The binder covers a stretch of β-strands and an adjoining loop on a GLPGLI family protein from Reichenbachiella, a surface where leucine and tyrosine lie among polar and positively charged side chains. The binder is a nanobody of 116 residues, numbered sequentially rather than by an antibody scheme. All structures and outcomes here are model predictions, and experiments might show different effects on binding.

The target, possibly one domain of the full protein: MKIRVLSFFLLLSISAHAQIDTIVKIEFQSLSRGYYEHISITEDSLVVRKNENRSAEESVNKRALSKKEWKSLLKEFNHVNLESLPVLESPTMKRAYDGARHSSLKVYSTKSFYEHLFDDDNPHTKLQPVMKCIRSIAN

The starting nanobody: QVQLVESGGGLVQPGGRLRLSCAASGFTSPIEMVQWYRQSPGTERELVAAIFSPGGGTDYGDSVKGRFTISRDNAKTTVYLEMNSLKPEDTATYYCSAYASPKLYWGRGTQVTVSS

Computed backbone of the complex, before any changes:
Amino acid sequence: MKIRVLSFFLLLSISAHAQIDTIVKIEFQSLSRGYYEHISITEDSLVVRKNENRSAEESVNKRALSKKEWKSLLKEFNHVNLESLPVLESPTMKRAYDGARHSSLKVYSTKSFYEHLFDDDNPHTKLQPVMKCIRSIAN
Amino acid sequence: QVQLVESGGGLVQPGGRLRLSCAASGFTSPIEMVQWYRQSPGTERELVAAIFSPGGGTDYGDSVKGRFTISRDNAKTTVYLEMNSLKPEDTATYYCSAYASPKLYWGRGTQVTVSS
């Protein structure tokens, strides 16, 4: 009786763990005086919006994202706890006093939304491979 | 619908002061950056000041640093540009812009004239 009750609880626990939190969109954004860049990546699309100092016009570059590119990007999240993103410390705080760009990495999942704030292209060390992959995909 | 409305411009003597306001309405996503630009006829737009949120600080162009102050009210619906020690070269149309991801929005401008 007790052993079978434990086995039943293990099966229920396994079923509950089968509920998967899947990344559906990744956004990188960077802002400074006279500048913004917004990169939006989904399983099938890449959209880059950019406006630079002394430019009057925003550029928008849209293309399909390959399955290989999407898989490569998601692989960089394999060792990242998404719930930790808001509490990961930025390596620097130059944006507060030194004119560095105000950057964010936003991750949208089937269950929730997570955000990490940082300077320039310099997120927390755990996210450096993610940032490099985003830059490689967006050229 | 999104609107940015500048006000507070006018005619002032050299050494005077003005406060410009940029009132935002109709935004459905957070405003992450507000900027002031200025432009005189026959010149390129000059980036004057920016204020970032949340807790992101401020930034100023070299020509106005120490004389101008950008600020925001607690409700974050209005951004101000306090302009002190005004000079004839500060004469321009002043424009507010707001970045609410992923778009940048512009106001229509308010005229500032510094003349003796």
């Amino acid at each position: 009786m007790k052993i079978r009750v434990l086995s039943f609880f293990l099966l229920l626990s396994i079923s509950a763990h089968a509920q998967i939190d899947t990344i559906v969109k990744i956004e990188f954004q960077s802002l400074s005086r006279g500048y913004y860049e917004h990169i939006s990546i989904t399983e099938d699309s890449l959209v880059v919006r950019k406006n630079e100092n002394r430019s009057a016009e925003e550029s928008v570059n849209k293309r399909a994202l390959s399955k290989k590119e999407w898989k490569s990007l998601l692989k960089e999240f394999n060792h990242v706890n998404l719930e930790s993103l808001p509490v990961l410390e930025s390596p620097t705080m130059k944006r507060a006093y030194d004119g560095a760009r105000h950057s964010s990495l936003k991750v949208y999942s089937t269950k929730s939304f997570y955000e990490h704030l940082f300077d320039d292209d310099n997120p927390h060390t755990k996210l450096q491979p993610v940032m490099k992959c985003i830059r490689s995909i967006a050229n | 619908q999104v609107q940015l409305v500048e006000s507070g411009g006018g005619l002032v003597q050299p050494g005077g002061r003005l406060r410009l306001s940029c009132a935002a309405s109709g935004f459905t996503s957070p405003i992450e950056m507000v900027q002031w630009y200025r432009q005189s006829p026959g010149t390129e737009r000059e980036l004057v000041a920016a204020i970032f949120s949340p807790g992101g600080g401020t930034d100023y162009g070299d020509s106005v640093k120490g004389r101008f102050t950008i600020s925001r009210d607690n409700a974050k619906t209005t951004v101000y540009l306090e302009m002190n020690s005004l000079k004839p070269e500060d004469t321009a149309t002043y424009y507010c812009s707001a970045y609410a991801s992923p778009k940048l929005y512009w106001g229509r401008g308010t005229q500032v004239t510094v003349s003796s």

Each candidate is made from the best design so far, the parent, and compared with it. The first carries P102W in CDR3, where the proline rests against the target's H38 and R49. It is predicted to bind worse. No reliable pose emerges, so any explanation is an inference, but tryptophan may be too bulky for this spot.

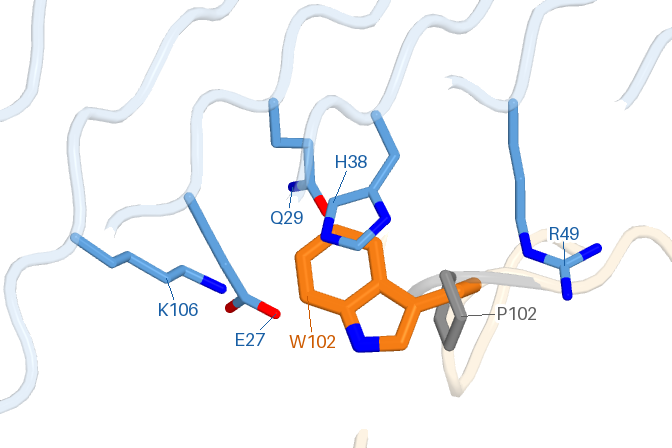
P102W near the target's Q29, H38 and R49, with the old side chain in gray, the new one in orange and target residues in blue. Here and below, any dashes link polar atoms that lie close in one sampled model; the text follows the consensus of the predictions, so the two can differ.

F52Q changes a CDR2 phenylalanine that lies against the target's L31, S32 and H102. The candidate scores below the parent. Its placement is uncertain, though a flexible amide is presumably a poor substitute for a flat, nonpolar ring beside a leucine.

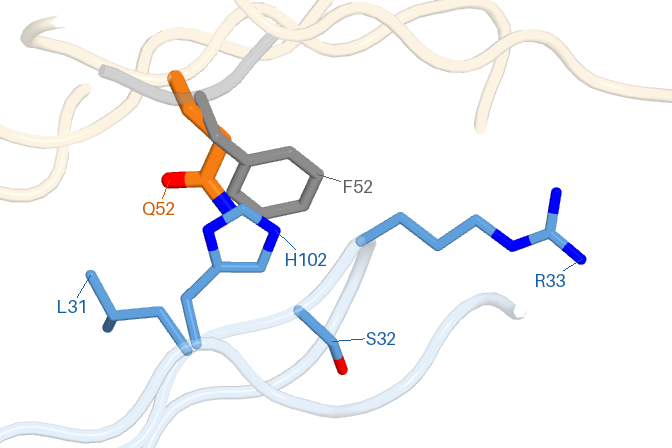
F52Q with the target's L31, S32, R33 and H102.

In CDR1, M33G removes a methionine that also contacts the target's L31. This is predicted to destabilize the complex. With no dependable structure to inspect, the simplest reading is that glycine leaves the leucine less covered and perhaps loosens the loop.

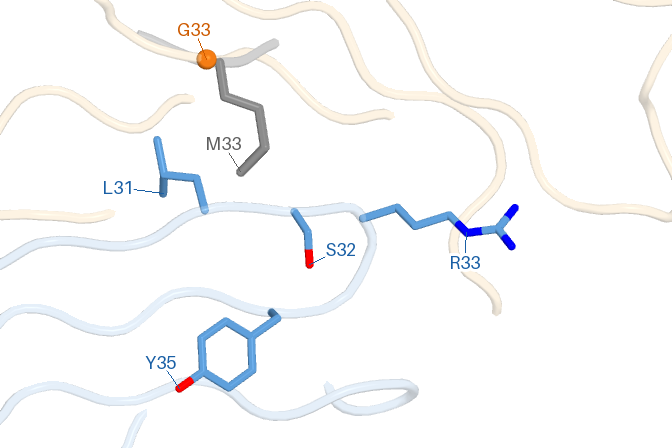
M33G with the target's L31, S32, R33 and Y35.

L104K replaces the CDR3 leucine that sits on the target's Y36. The candidate is predicted to bind worse. It finds no settled position, possibly because a charged side chain is costly to shield from water against the tyrosine ring.

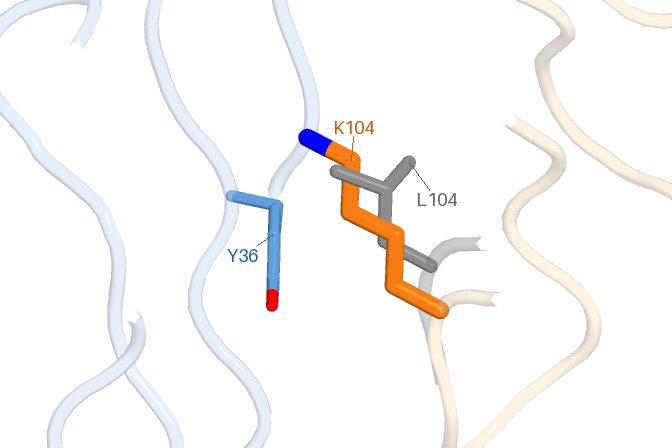
L104K with the target's Y36.

Y99S shrinks a CDR3 tyrosine that hydrogen-bonds to the target's Q29 and packs against Q29, L31 and Y36. It scores about level with the parent, which stays in place. Serine keeps only the Y36 contact, and two other hydrogen bonds disappear, from binder S101 to target Q29 and from the binder's L47 backbone to target R33. However, the backbone at binder P102 and K103 now hydrogen-bonds to target Y36, and binder L104 reaches target N51. These new contacts seem to make up for the missing ring.

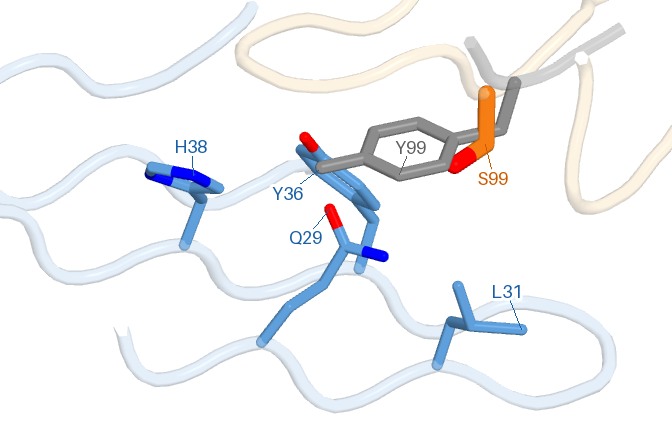
Y99S with the target's Q29, L31, Y36 and H38.

F52H puts a different ring where the phenylalanine meets the target's L31, S32 and H102. Predicted binding is worse than the parent's. The pose is unresolved, but histidine is smaller and more polar, so a flat ring alone is probably not enough.

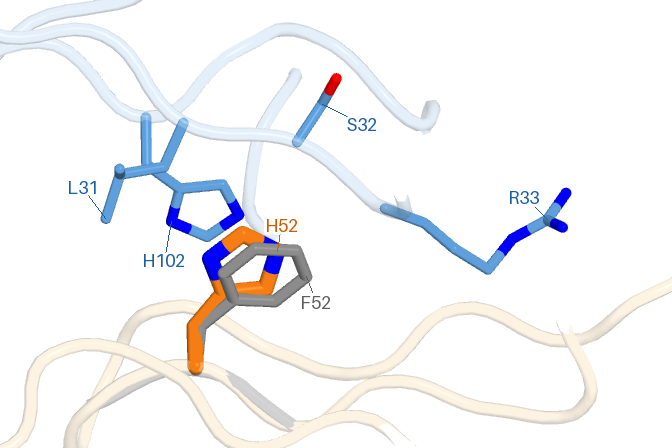
F52H, laid onto the parent's pose, with the target's L31, S32, R33 and H102.

M33R exchanges the methionine on the target's L31 for arginine. This candidate scores below the parent. No trustworthy pose results, although a positive charge beside a leucine, and near the target's own R33, is plausibly unwelcome. Together with the glycine result, this suggests that the position needs nonpolar bulk.

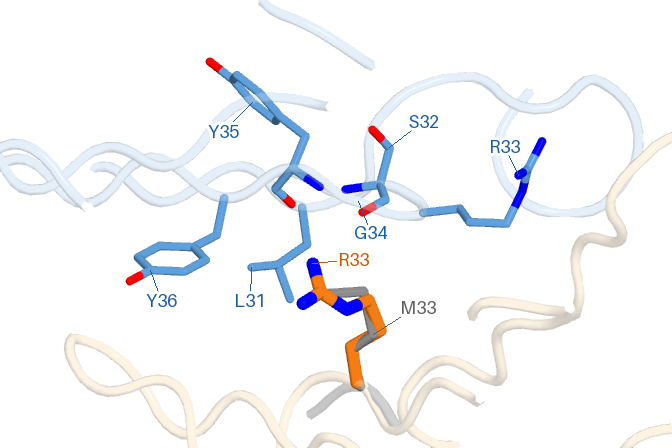
M33R, laid onto the parent's pose, with target residues L31 through Y36.

The next candidate combines Y99F, P102G and L104M in CDR3. In the parent, the tyrosine hydrogen-bonds to the target's Q29 and lies against L31 and Y36, the proline meets H38 and R49, and the leucine sits on Y36. Together the mutations are predicted to stabilize the complex, and this becomes the parent.

Binder F99 gives up the hydrogen bond but packs against the target's Q29, L31, Y36 and now H38. Binder G102 only grazes the target, while M104 keeps the contact with target Y36. Elsewhere, the backbone of binder Y60 gains a hydrogen bond to target R33, binder S101 loses its bond to target Q29, and binder E32 comes near the like-charged E115 of the target. A more flexible loop may let the ring settle better, but no single mutation can be given the credit.

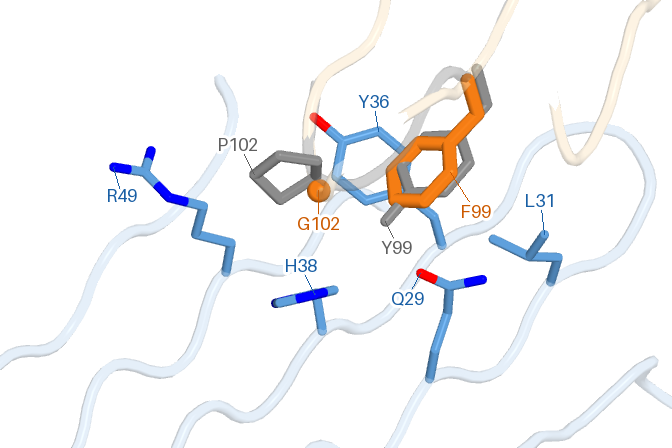
Y99F and P102G with the target's Q29, L31, Y36, H38 and R49.

F99I replaces that phenylalanine, with its contacts to the target's Q29, L31, Y36 and H38. The candidate is predicted to bind far worse. It cannot be placed with confidence, and a branched side chain may fit poorly where the ring lay. Size alone is no explanation, since serine was tolerated, albeit in the earlier version of the loop.

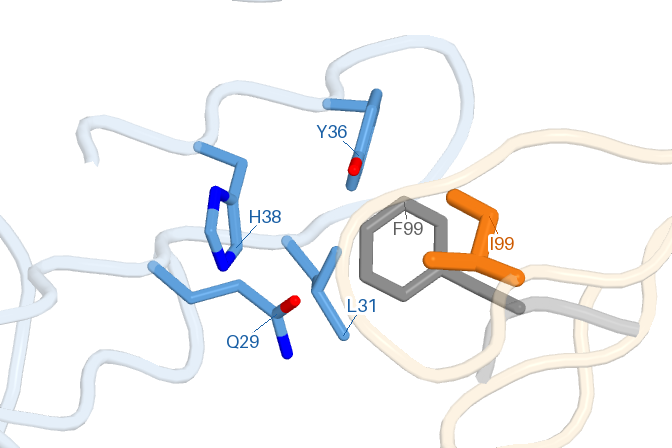
F99I with the target's Q29, L31, Y36 and H38.

F52V swaps the ring against the target's L31, S32 and H102 for a small hydrophobic group. It scores far below the parent. The binding geometry is uncertain, but valine is probably too short to span those residues, even though it is nonpolar.

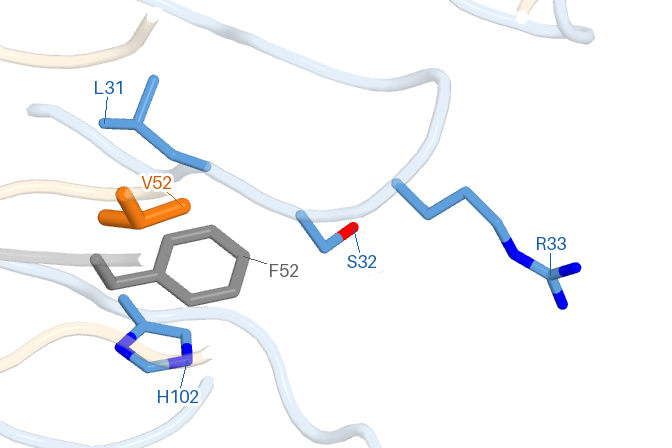
F52V with the target's L31, S32, R33 and H102.

D59N alters the CDR2 aspartate that lies against the target's R33 and forms a salt bridge with it. The mutation is predicted to destabilize the complex severely, and no convincing pose remains. Asparagine keeps nearly the same shape while dropping the charge, which points to the salt bridge as what matters.

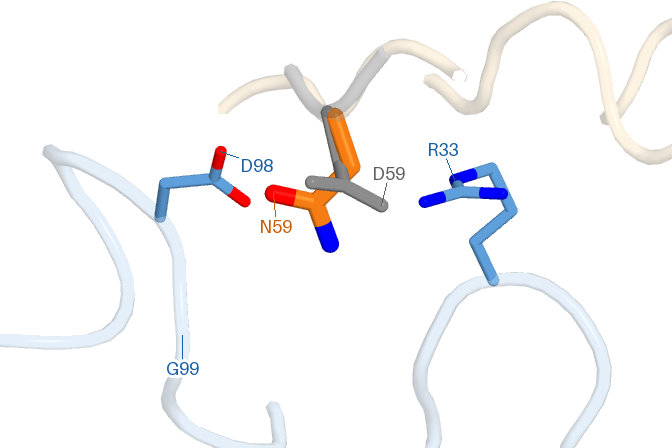
D59N, laid onto the parent's pose, with the target's R33, D98 and G99.

F52S, P54I and F99H arrive together. On the target, the first phenylalanine contacts L31, S32 and H102, the CDR2 proline contacts L117, and the second phenylalanine contacts Q29, L31, Y36 and H38. The combination is predicted to bind much worse. There is no firm structure and the effects cannot be separated, though losing both phenyl rings around the target's L31 is a likely contributor.

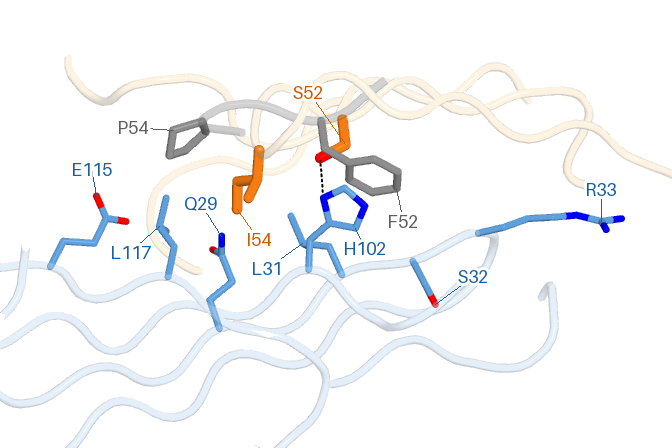
P54I and F52S with target residues including L31, S32, H102 and L117.

E32T shortens a CDR1 glutamate that hydrogen-bonds to the target's Q29 and forms a salt bridge with K106, while lying close to E115. The score falls far below the parent's. Although the pose is undetermined, threonine has neither the charge nor the reach of glutamate, and losing those partners apparently outweighs any relief from repulsion.

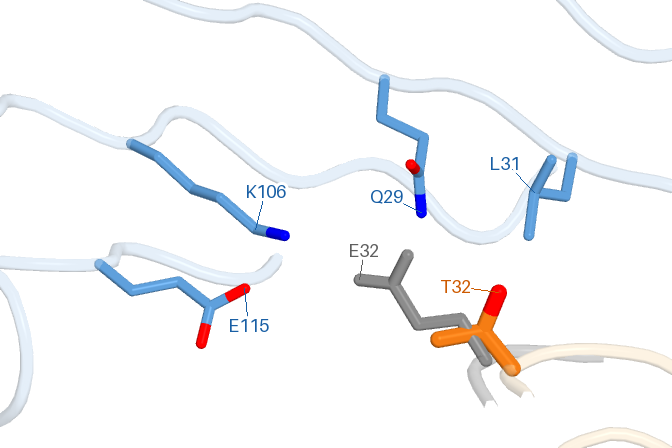
E32T with the target's Q29, L31, K106 and E115.

Another candidate joins E32Y, F52I and P54V, changing the glutamate paired with the target's Q29 and K106, the ring on L31, S32 and H102, and the proline on L117. It is predicted to destabilize the complex greatly. No credible arrangement is found. The loss of either the charge or the ring could account for this, so little can be concluded about the proline.

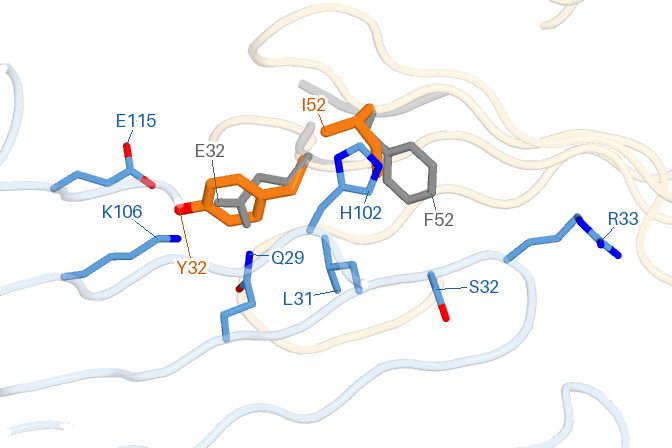
E32Y and F52I, laid onto the parent's pose, with target residues including Q29, L31, H102 and K106.

F52Y adds just a hydroxyl to the ring that contacts the target's L31, S32 and H102. The candidate is predicted to bind far worse. Without a reliable pose the cause is open, but the site may offer the hydroxyl neither room nor a partner. Taken with glutamine, histidine and valine, this suggests a close fit to both the shape and the nonpolar character of phenylalanine.

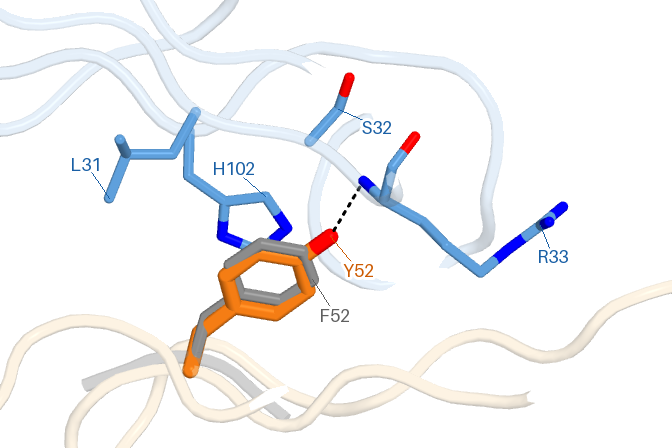
F52Y with the target's L31, S32, R33 and H102.

K103R changes a CDR3 lysine that has no steady contact with the target. It scores above the parent and takes its place. The arginine lies against the target's R49, and binder M33 picks up a contact with target S32. Two positive charges side by side might seem unfavorable, but the flat guanidinium groups of arginines can stack, and the added packing may outweigh the repulsion.

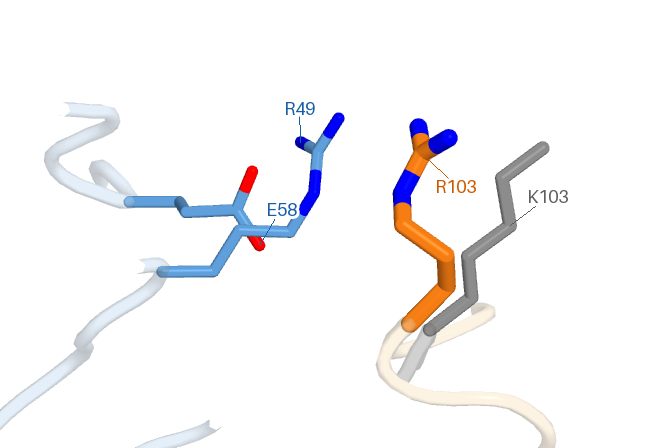
K103R with the target's R49 and E58.

E32H, F52Y and D59G together replace the glutamate that pairs with the target's Q29 and K106, the phenylalanine on L31, S32 and H102, and the aspartate on R33. Predicted binding is far worse. No pose is well supported, as one might expect when both salt bridges are removed and F52Y, already costly alone, is added.

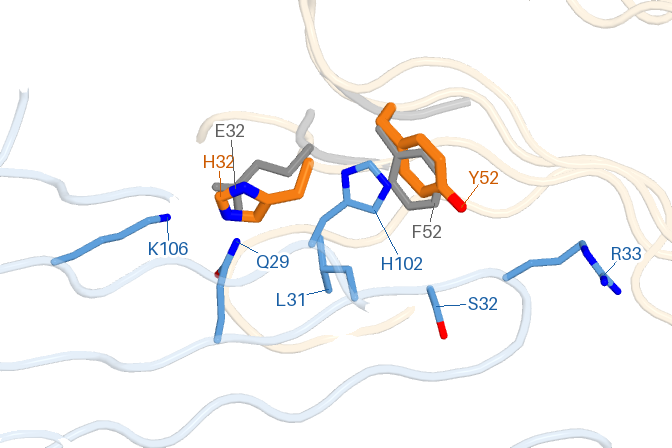
F52Y and E32H, laid onto the parent's pose, with target residues including Q29, L31, H102 and K106.

G57A adds a methyl group to a CDR2 glycine that makes no lasting contact with the target. This is predicted to stabilize the complex, and the mutation is kept. The alanine only brushes the target's R95, A96 and H102, which hardly explains the gain. It may instead help by restraining a glycine-rich loop.

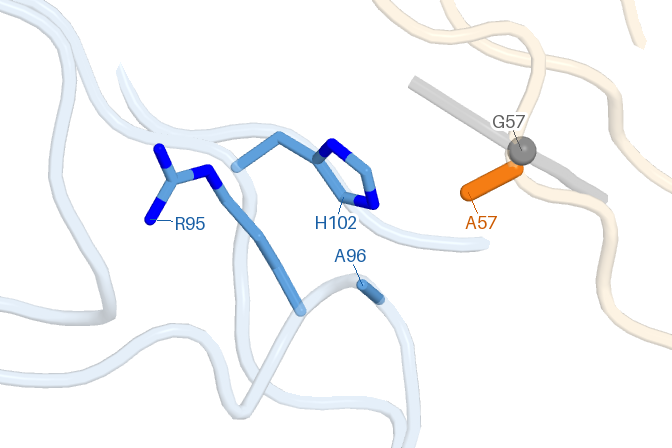
G57A with the target's R95, A96 and H102.

That candidate is the best overall. It carries G57A, Y99F, P102G, K103R and L104M, has a confidently modelled interface, and is predicted to bind far better than the starting nanobody.

The final sequence: QVQLVESGGGLVQPGGRLRLSCAASGFTSPIEMVQWYRQSPGTERELVAAIFSPGGATDYGDSVKGRFTISRDNAKTTVYLEMNSLKPEDTATYYCSAFASGRMYWGRGTQVTVSS

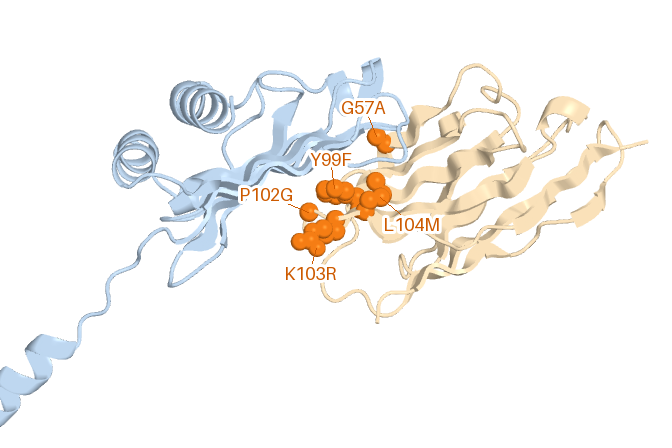
The final complex, with the target in pale blue, the binder in pale orange and the side chains that differ from the start as orange spheres.

For this target, the predictions favor nonpolar cover over its L31 and Y36, supplied by the binder's M33, F52, F99 and M104. They also favor two acidic anchors, binder E32 for the target's K106 and Q29, and binder D59 for the target's R33. That arginine is further held by the framework, through backbone hydrogen bonds from binder L47 and Y60.

Binder position 52 appears the most exacting, with phenylalanine preferred over every replacement tried. Position 99 does well with phenylalanine alongside G102 and M104, although serine is tolerated in the original loop. At binder positions with no steady contact to begin with, the predictions favor arginine at 103, against the target's R49, and alanine at 57. They argue against neutralizing either acidic anchor, and against glycine or arginine at binder position 33, isoleucine at 99, tryptophan at 102 and lysine at 104.